Q: The target is a four-helix bundle copper-binding protein, and the starting design is a 63-residue minibinder.

Target: MNLNYEECLKACNECLEACNKCYDACLREDHVEMMVECIRLDRACADACAFAIQAMTSNSPFMKEICQLCAEICERCADECAKHDHEHCQRCAESCRKCAKACREMMM

Starting design: MSKTVRAFRAVINGEASPEERKRLLRELIASGDIEALADFIRYYNRRRFYGEPPPEEILEKYD

Computed backbone of the complex, before any changes:
């Protein structure tokens, strides 16, 4: 069993949860129009994490590429979420950066 | 033909060798085009689970 695999799988699951929670929380903000890019990236990042989980657990021939794709989207999501003071955005940004790091280390 | 459309055709439609599919996917990722990557996930999954090729409108969007 690969320790990077286990860590990456765990990080993707946590990030999927954080992005979905952040997505929902952003939609409940008083000024949702200020959160549009965060909402868009939360959706993309959650989908990428689910895609990577599927690739890892199904032993996809594109596993490395899909993890790289996930890392790219996670970094962009983290950059956007970090701009917002809301607690759910800051937690999401942290989870996304951890996930991106784990995905890149998986490819090493 | 754009790099995005080439990656969609190569990987989702299976219109390339295994090595070329990986190369084109890596090039798409390197582009940093998040919208294209999100659409790639959507249509990869649609093909995998429902047998649906990417619609012409999606290929035209990126062409």
């Amino acid at each position: 069993m690969n320790l990077n695999y286990e860590e990456c799988l765990k990080a993707c699951n946590e990030c999927l949860e954080a992005c979905n929670k952040c997505y929902d929380a952003c939609l409940r903000e008083d000024h949702v129009e200020m959160m549009v890019e965060c909402i868009r990236l939360d959706r993309a990042c959650a989908d990428a994490c689910a895609f990577a989980i599927q690739a890892m657990t199904s032993n996809s021939p594109f596993m490395k590429e899909i993890c790289q794709l996930c890392a790219e989207i996670c970094e962009r999501c983290a950059d956007e979420c970090a701009k917002h003071d809301h607690e759910h955005c800051q937690r999401c940004a942290e989870s996304c950066r951890k996930c991106a790091k784990a995905c890149r280390e998986m490819m090493m | 033909m754009s790099k995005t459309v080439r990656a969609f055709r190569a990987v989702i439609n299976g219109e390339a060798s295994p090595e070329e599919r990986k190369r084109l996917l890596r090039e798409l990722i390197a582009s940093g085009d998040i919208e294209a990557l999100a659409d790639f996930i959507r249509y990869y999954n649609r093909r995998r689970f429902y047998g649906e090729p990417p619609p012409e409108e999606i290929l035209e969007k990126y062409d």

How does the binder sit?

A: Every structure and binding outcome here is computed rather than measured. Binder helix 3 lays Ile34, Leu37, Phe40, Ile41, Tyr44 and Asn45 across a largely nonpolar patch formed by target Ala48, Phe51, Leu69 and Ile73, with Arg76 at its edge. Binder helix 2 and Val11 of helix 1 gather around target Phe62, a loop residue, while binder Arg26 forms a salt bridge with target Glu65. This design is the first reference, the best so far against which a variant is judged.

Q: The first round combines Ile29→Val and Ile41→Leu. Binder Ile29 touches target Glu65, Gln68 and Leu69, and Ile41 touches target Ala48, Phe51 and Leu69. Is predicted binding an improvement or a regression?

A: A large regression. The variant has no reliable placement on the target. Both mutations are chemically mild, which suggests that shape matters, but their effects can't be separated here.

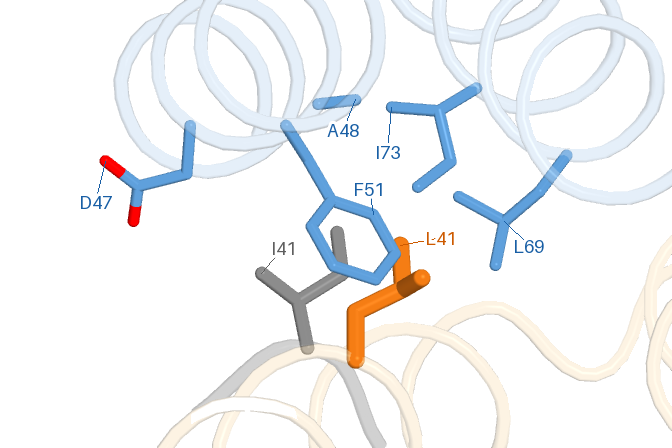
Ile41→Leu laid onto the reference pose near target Phe51 and Leu69, with the old side chain gray, the new one orange and target residues blue. Dashes in these pictures mark polar contacts in a single prediction; some don't hold up in repeat predictions, and the text doesn't count them.

Q: Binder Ile34 rests against target Ile73 and Arg76. With Ile34→Glu, is modelled binding stronger or weaker?

A: Much weaker, and how the binder docks becomes uncertain. Glutamate might seem a natural partner for arginine, but it probably gives up nonpolar packing against target Ile73.

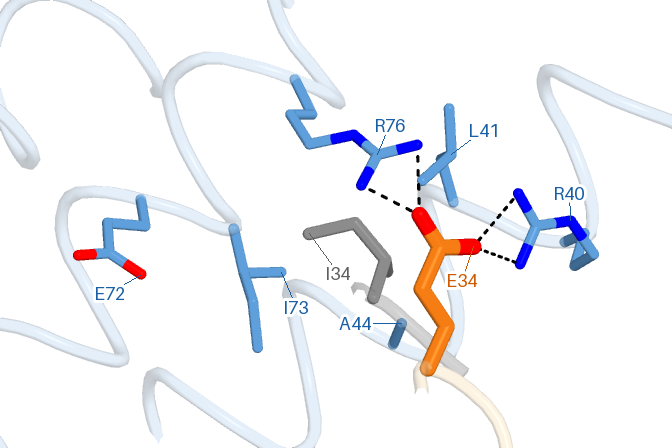
Ile34→Glu beside target Glu72, Ile73 and Arg76.

Q: Binder Phe49, in helix 3, makes no consistent contact with the target. Is the design expected to bind better with Phe49→Tyr?

A: Yes, better, and this becomes the reference. Tyrosine adds a hydroxyl but has no lasting target contact either, and binder Gly32 loses its backbone hydrogen bond to target Arg76. The contacts don't explain the gain.

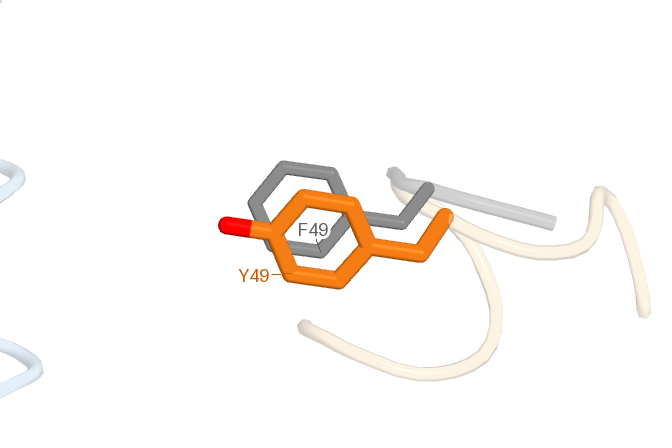
Phe49→Tyr, with no target residue near enough to draw.

Q: In this reference, binder Ile34 meets target Glu72, Ile73 and Arg76. Is Ile34→Ala predicted to strengthen or weaken binding?

A: To weaken it greatly, leaving no dependable bound arrangement. Alanine brings no charge, so the likely problem it shares with glutamate is the loss of isoleucine's nonpolar fit.

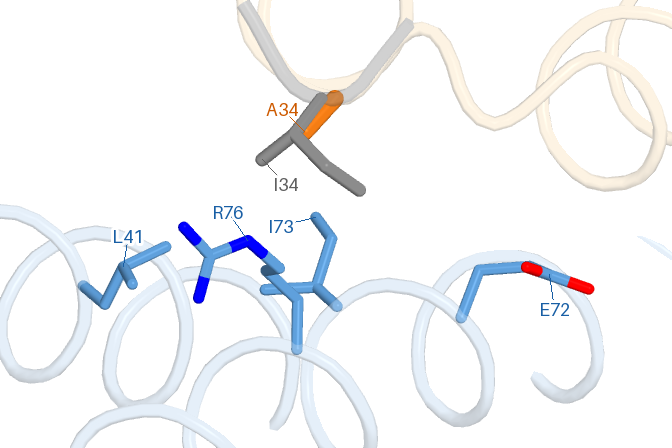
Ile34→Ala laid onto the reference pose near target Glu72, Ile73 and Arg76.

Q: Might Ile41→Phe, where the binder meets target Ala48, Phe51 and Leu69, make for a weaker binder?

A: Yes, a far weaker one in the prediction, with no clear docking position. The ring may be too bulky for the space that isoleucine fills.

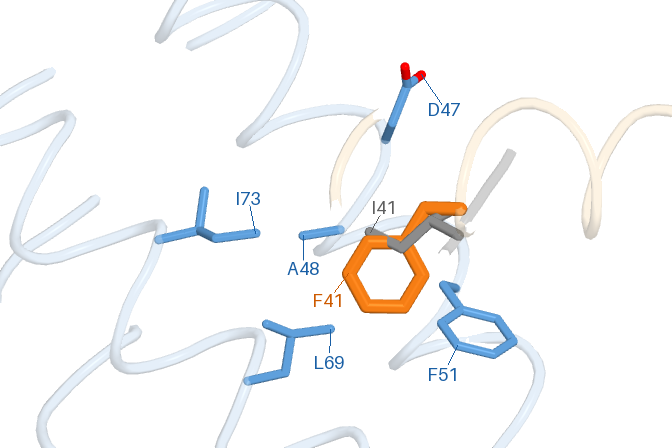
Ile41→Phe among target Ala48, Phe51 and Leu69.

Q: Next come Lys3→Leu and Arg21→Gln. Binder Lys3, in helix 1, has no regular target contact, while Arg21, in helix 2, leans on target Phe62. Does the pair weaken binding?

A: No, it strengthens predicted binding, and both mutations join Tyr49 in the reference. Binder Gln21 still touches target Phe62, Leu3 stays off the interface, and Gly32 regains its hydrogen bond to target Arg76. That bond may help, though an earlier gain comes with its loss. Neither mutation can be credited alone.

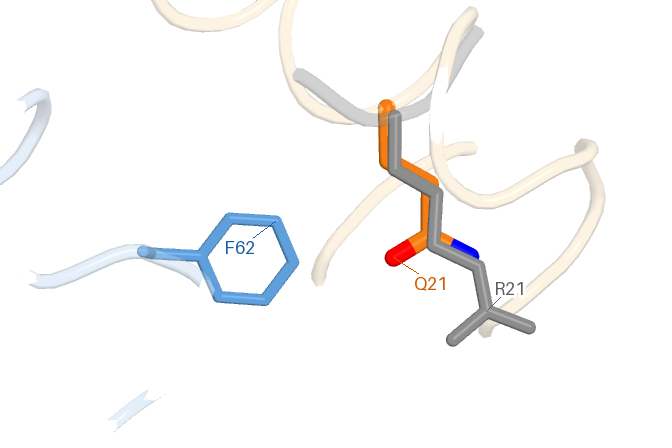
Arg21→Gln next to target Phe62.

Q: Binder Leu37 covers target Leu69 and Ile73, a helical turn from Ile41 on target Ala48, Phe51 and Leu69. Is Leu37→Arg with Ile41→Leu an improvement or a regression?

A: A severe predicted regression, without a convincing model of the complex. Burying a charge on that nonpolar patch is probably costly, but Ile41→Leu could also be responsible.

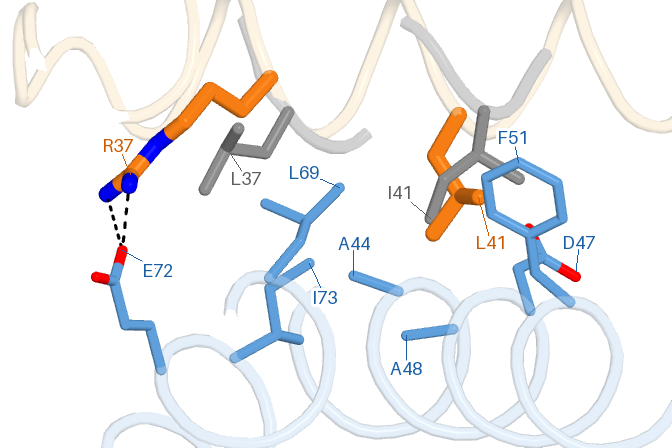
Leu37→Arg and Ile41→Leu facing target Ala48, Phe51, Leu69 and Ile73.

Q: Binder Tyr44 lies against target Phe51. Which word suits expected binding with Tyr44→Met, stronger or weaker?

A: Neither; it is about equal, so the reference keeps tyrosine. Methionine also reaches target Phe51, although binder Val11 and Leu25 lose touch with target Phe62. A flexible nonpolar chain apparently can stand in for the ring.

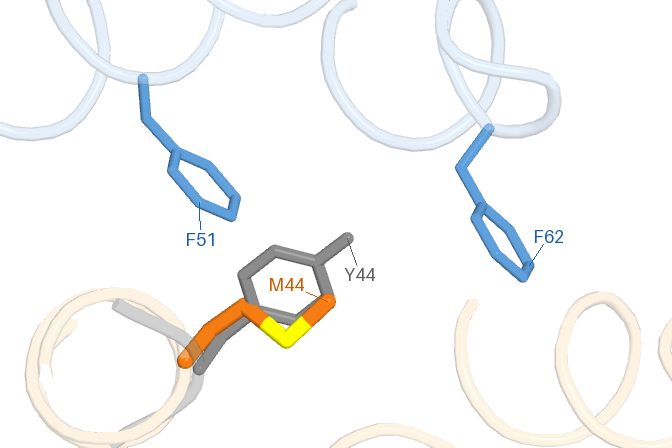
Tyr44→Met with target Phe51 and Phe62.

Q: Binder Ile34 contacts target Ile73 and Arg76, and binder Asn45 contacts target Phe51. Does the design bind better with Ile34→Phe and Asn45→Met?

A: No, it is predicted to bind far worse. Both positions keep their partners, with binder Phe34 adding target Leu41 and Met45 adding target Ala50. Binder Ile41 and Tyr49 also reach target Asp47 and Gln54, respectively. However, binder Leu37 leaves target Ile73, and Val11 leaves target Phe62. Either mutation may shift the binder into a poorer fit despite the new contacts.

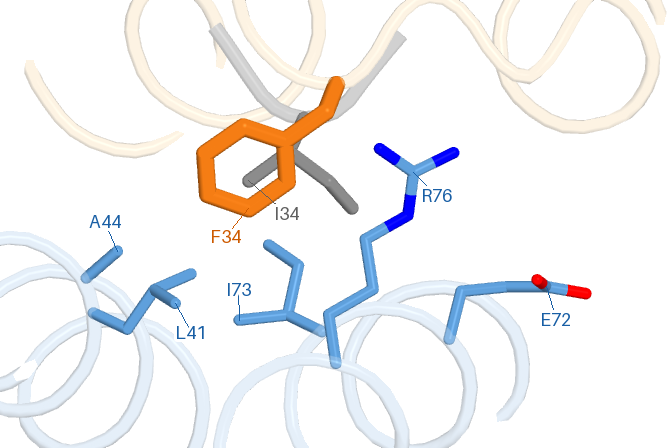
Ile34→Phe near target Leu41, Ile73 and Arg76.

Q: Now Ile41→Leu comes alone, at the binder's contact with target Ala48, Phe51 and Leu69. Is it predicted to strengthen or weaken binding?

A: To weaken it sharply, with no trustworthy pose. Leucine matches isoleucine in size but branches one carbon farther from the backbone, so this site seems to select for shape. This mutation could be enough to account for both earlier pairs containing it.

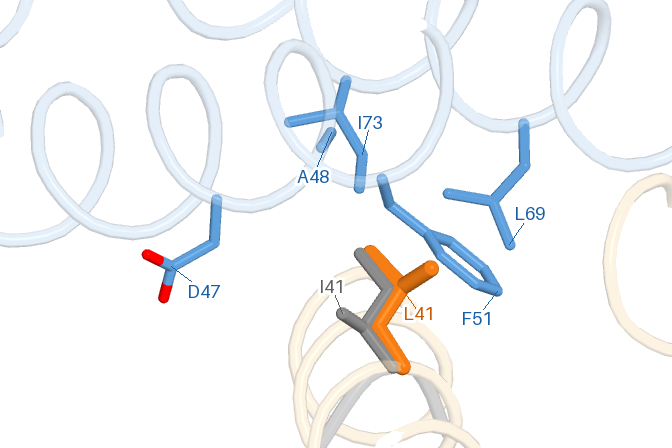
Ile41→Leu beside target Ala48, Phe51 and Leu69.

Q: Binder Gln21 touches target Phe62, and binder Arg48, in helix 3, just grazes target Gln54 and Ser58. Would Gln21→Phe with Arg48→His give a weaker binder?

A: Yes, much weaker as modelled. Binder Phe21 stays on target Phe62, while His48 has no stable partner. Binder Pro18, Ile29 and Ala38 pick up target Phe62, Glu72 and Ala44, respectively. Meanwhile, binder Val11 and Leu25 come off target Phe62, and Lys22 loses a hydrogen bond to the backbone of target Pro61. The grip on that loop may be disturbed, though neither mutation is isolated.

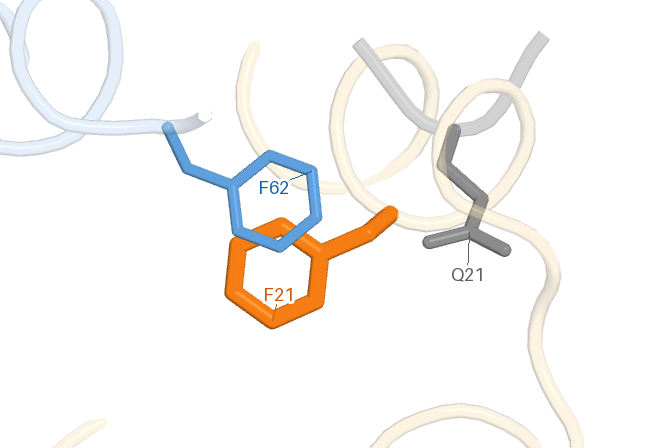
Gln21→Phe beside target Phe62.

Q: Binder Ile29 sits on target Glu65, Gln68 and Leu69, and Ile41 on target Ala48, Phe51 and Leu69. Does Ile29→His with Ile41→Phe weaken binding?

A: Yes, computed binding falls steeply, and no well-defined complex emerges. Ile41→Phe does that by itself, so this round says little about the histidine.

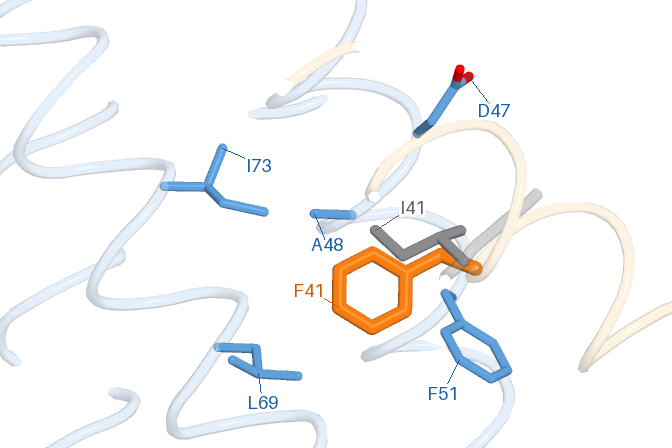
Ile41→Phe facing target Ala48, Phe51 and Leu69.

Q: Arg48→Ile replaces the binder arginine that brushes target Gln54 and Ser58. Is that an improvement or a regression?

A: Neither; predicted binding is on par, and arginine stays. Isoleucine makes no persistent target contact, which suggests that those glancing touches contribute little.

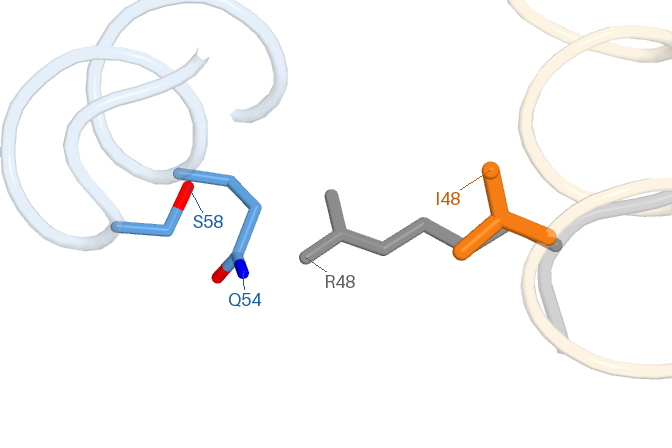
Arg48→Ile near target Gln54 and Ser58.

Q: Binder Gln21 meets target Phe62, and Gly32, in a binder loop, hydrogen-bonds through its backbone to target Arg76. With Gln21→Phe and Gly32→Asn, is binding stronger or weaker?

A: Far weaker in the prediction, with the binder's position unresolved. The loop may need glycine's flexibility, but Gln21→Phe also appears in an earlier losing pair, so the cause remains open.

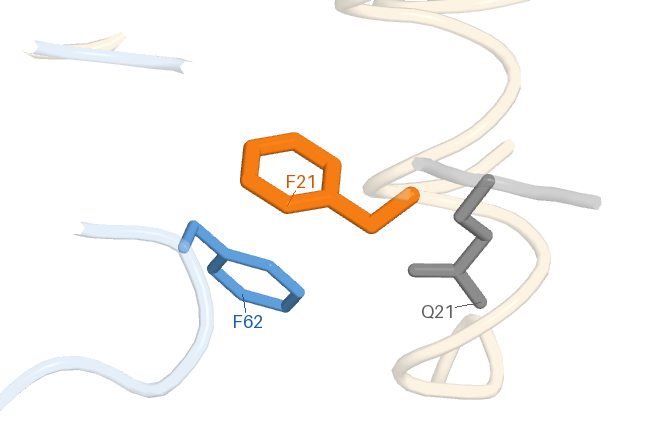
Gln21→Phe with target Phe62.

Q: Ile34→Glu now comes with Tyr44→Phe. The binder's isoleucine touches target Ile73 and Arg76, and its tyrosine touches target Phe51. Is binding expected to be better?

A: No, far worse. Binder Glu34 forms salt bridges with target Arg40 and Arg76, Phe44 touches target Phe51 and Phe62, and Tyr49 reaches target Gln54. Yet binder positions 34 and 37 both lose target Ile73, and Asn45 loses target Phe51. Given that Ile34→Glu also fares badly alone, the salt bridges probably can't repay the lost packing.

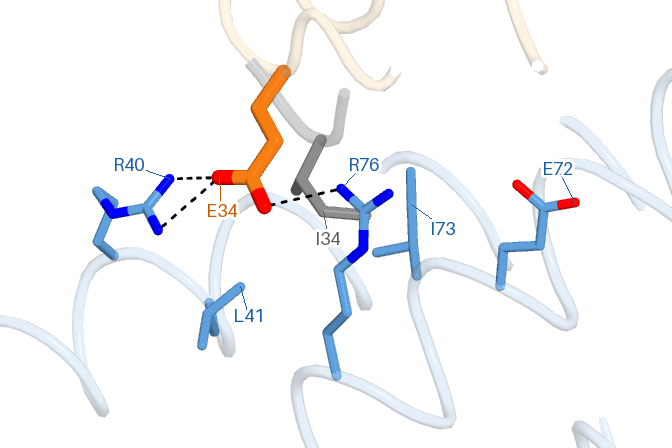
Ile34→Glu among target Arg40, Ile73 and Arg76.

Q: Binder Pro18, in helix 2, has no sustained contact with the target. Is Pro18→Leu predicted to strengthen or weaken binding?

A: To strengthen it, and the mutation enters the reference. Binder Leu18 reaches target Phe62, although Leu25 loses its contact there. The longer nonpolar side chain plausibly covers the ring better.

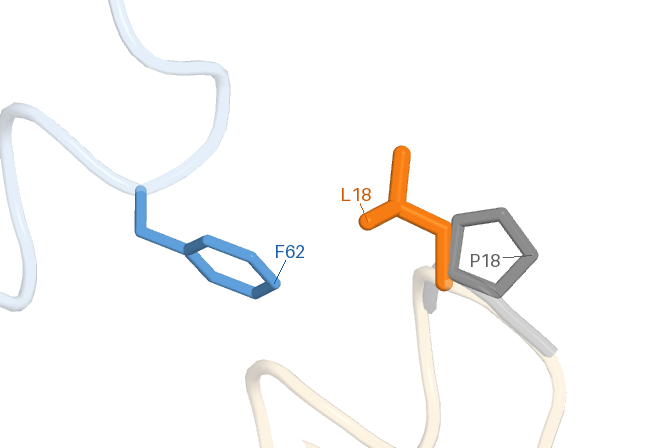
Pro18→Leu beside target Phe62.

Q: In this reference, binder Ile41 still rests on target Ala48, Phe51 and Leu69. Might Ile41→Leu make it a weaker binder?

A: Yes, far weaker by prediction, again without a reliable placement. The new contact with target Phe62 apparently doesn't offset a mismatch here.

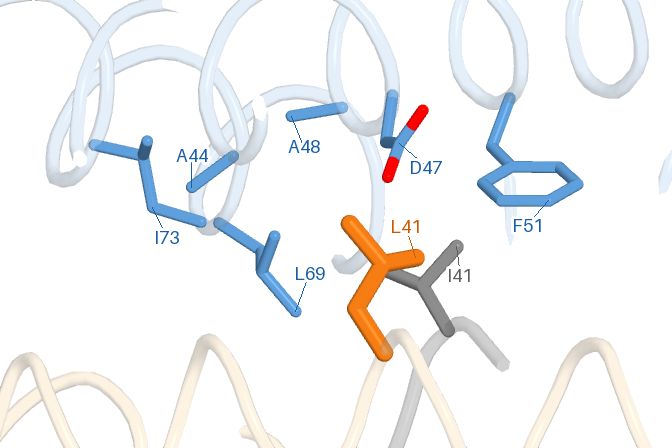
Ile41→Leu near target Ala48, Phe51, Leu69 and Ile73.

Q: Binder Leu37 lies on target Leu69 and Ile73. Does Leu37→Tyr weaken binding?

A: Yes, modelled binding is weaker, though the drop is less severe, and leucine stays. Tyrosine keeps both contacts and adds target Glu72, while binder Leu25 returns to target Phe62. The larger ring with its polar tip probably suits this patch less well.

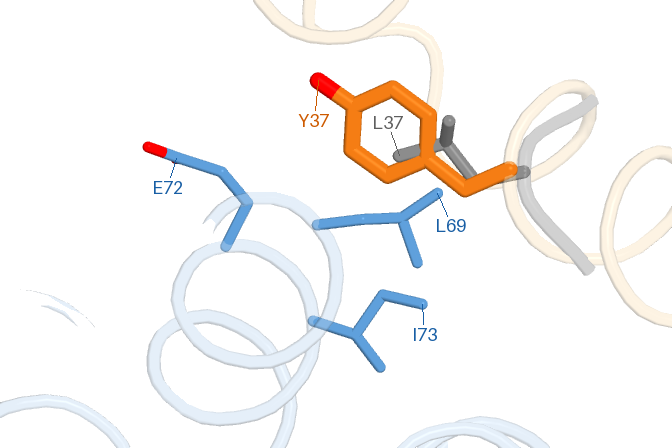
Leu37→Tyr against target Leu69, Glu72 and Ile73.

Q: Which design is best overall?

A: The one carrying Lys3→Leu, Pro18→Leu, Arg21→Gln and Phe49→Tyr. It is predicted to bind far better than the start, with a confidently modelled interface.

Its sequence: MSLTVRAFRAVINGEASLEEQKRLLRELIASGDIEALADFIRYYNRRRYYGEPPPEEILEKYD

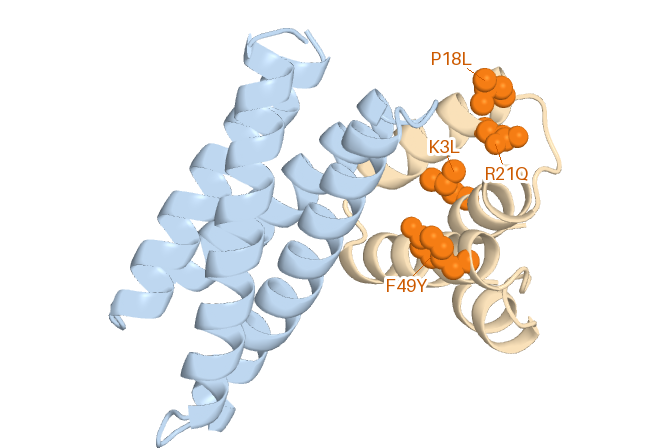
The whole final complex, with the target pale blue, the binder pale orange and side chains that differ from the start as orange spheres.

Q: What does this target want from a binder?

A: The predictions favor closely fitted nonpolar side chains over target Ala48, Phe51, Leu69 and Ile73. On the binder, that means isoleucine at 34 and 41 and leucine at 37. Binder Ile29 and Phe40 share this patch, but the first never changes alone and the second never changes at all. Binder position 44 accepts tyrosine or methionine, and peripheral position 48 accepts arginine or isoleucine.

Around target Phe62, the predictions favor leucine at binder position 18, alongside Val11, Gln21 and Lys22. The best design also has polar links from binder Lys22, Arg26 and Gly32 to target Pro61, Glu65 and Arg76, respectively. Binder Tyr49 is favored for reasons the contacts don't reveal, and Leu3 and Gln21 are supported only as a pair.

The mutations to avoid put glutamate or alanine at binder position 34, leucine or phenylalanine at 41, or tyrosine at 37. Phenylalanine at 21 or 34 and arginine at 37 are suspect, though seen only in pairs. Extra contacts, even salt bridges, are not expected to help when they cost the binder its fit on the nonpolar patch.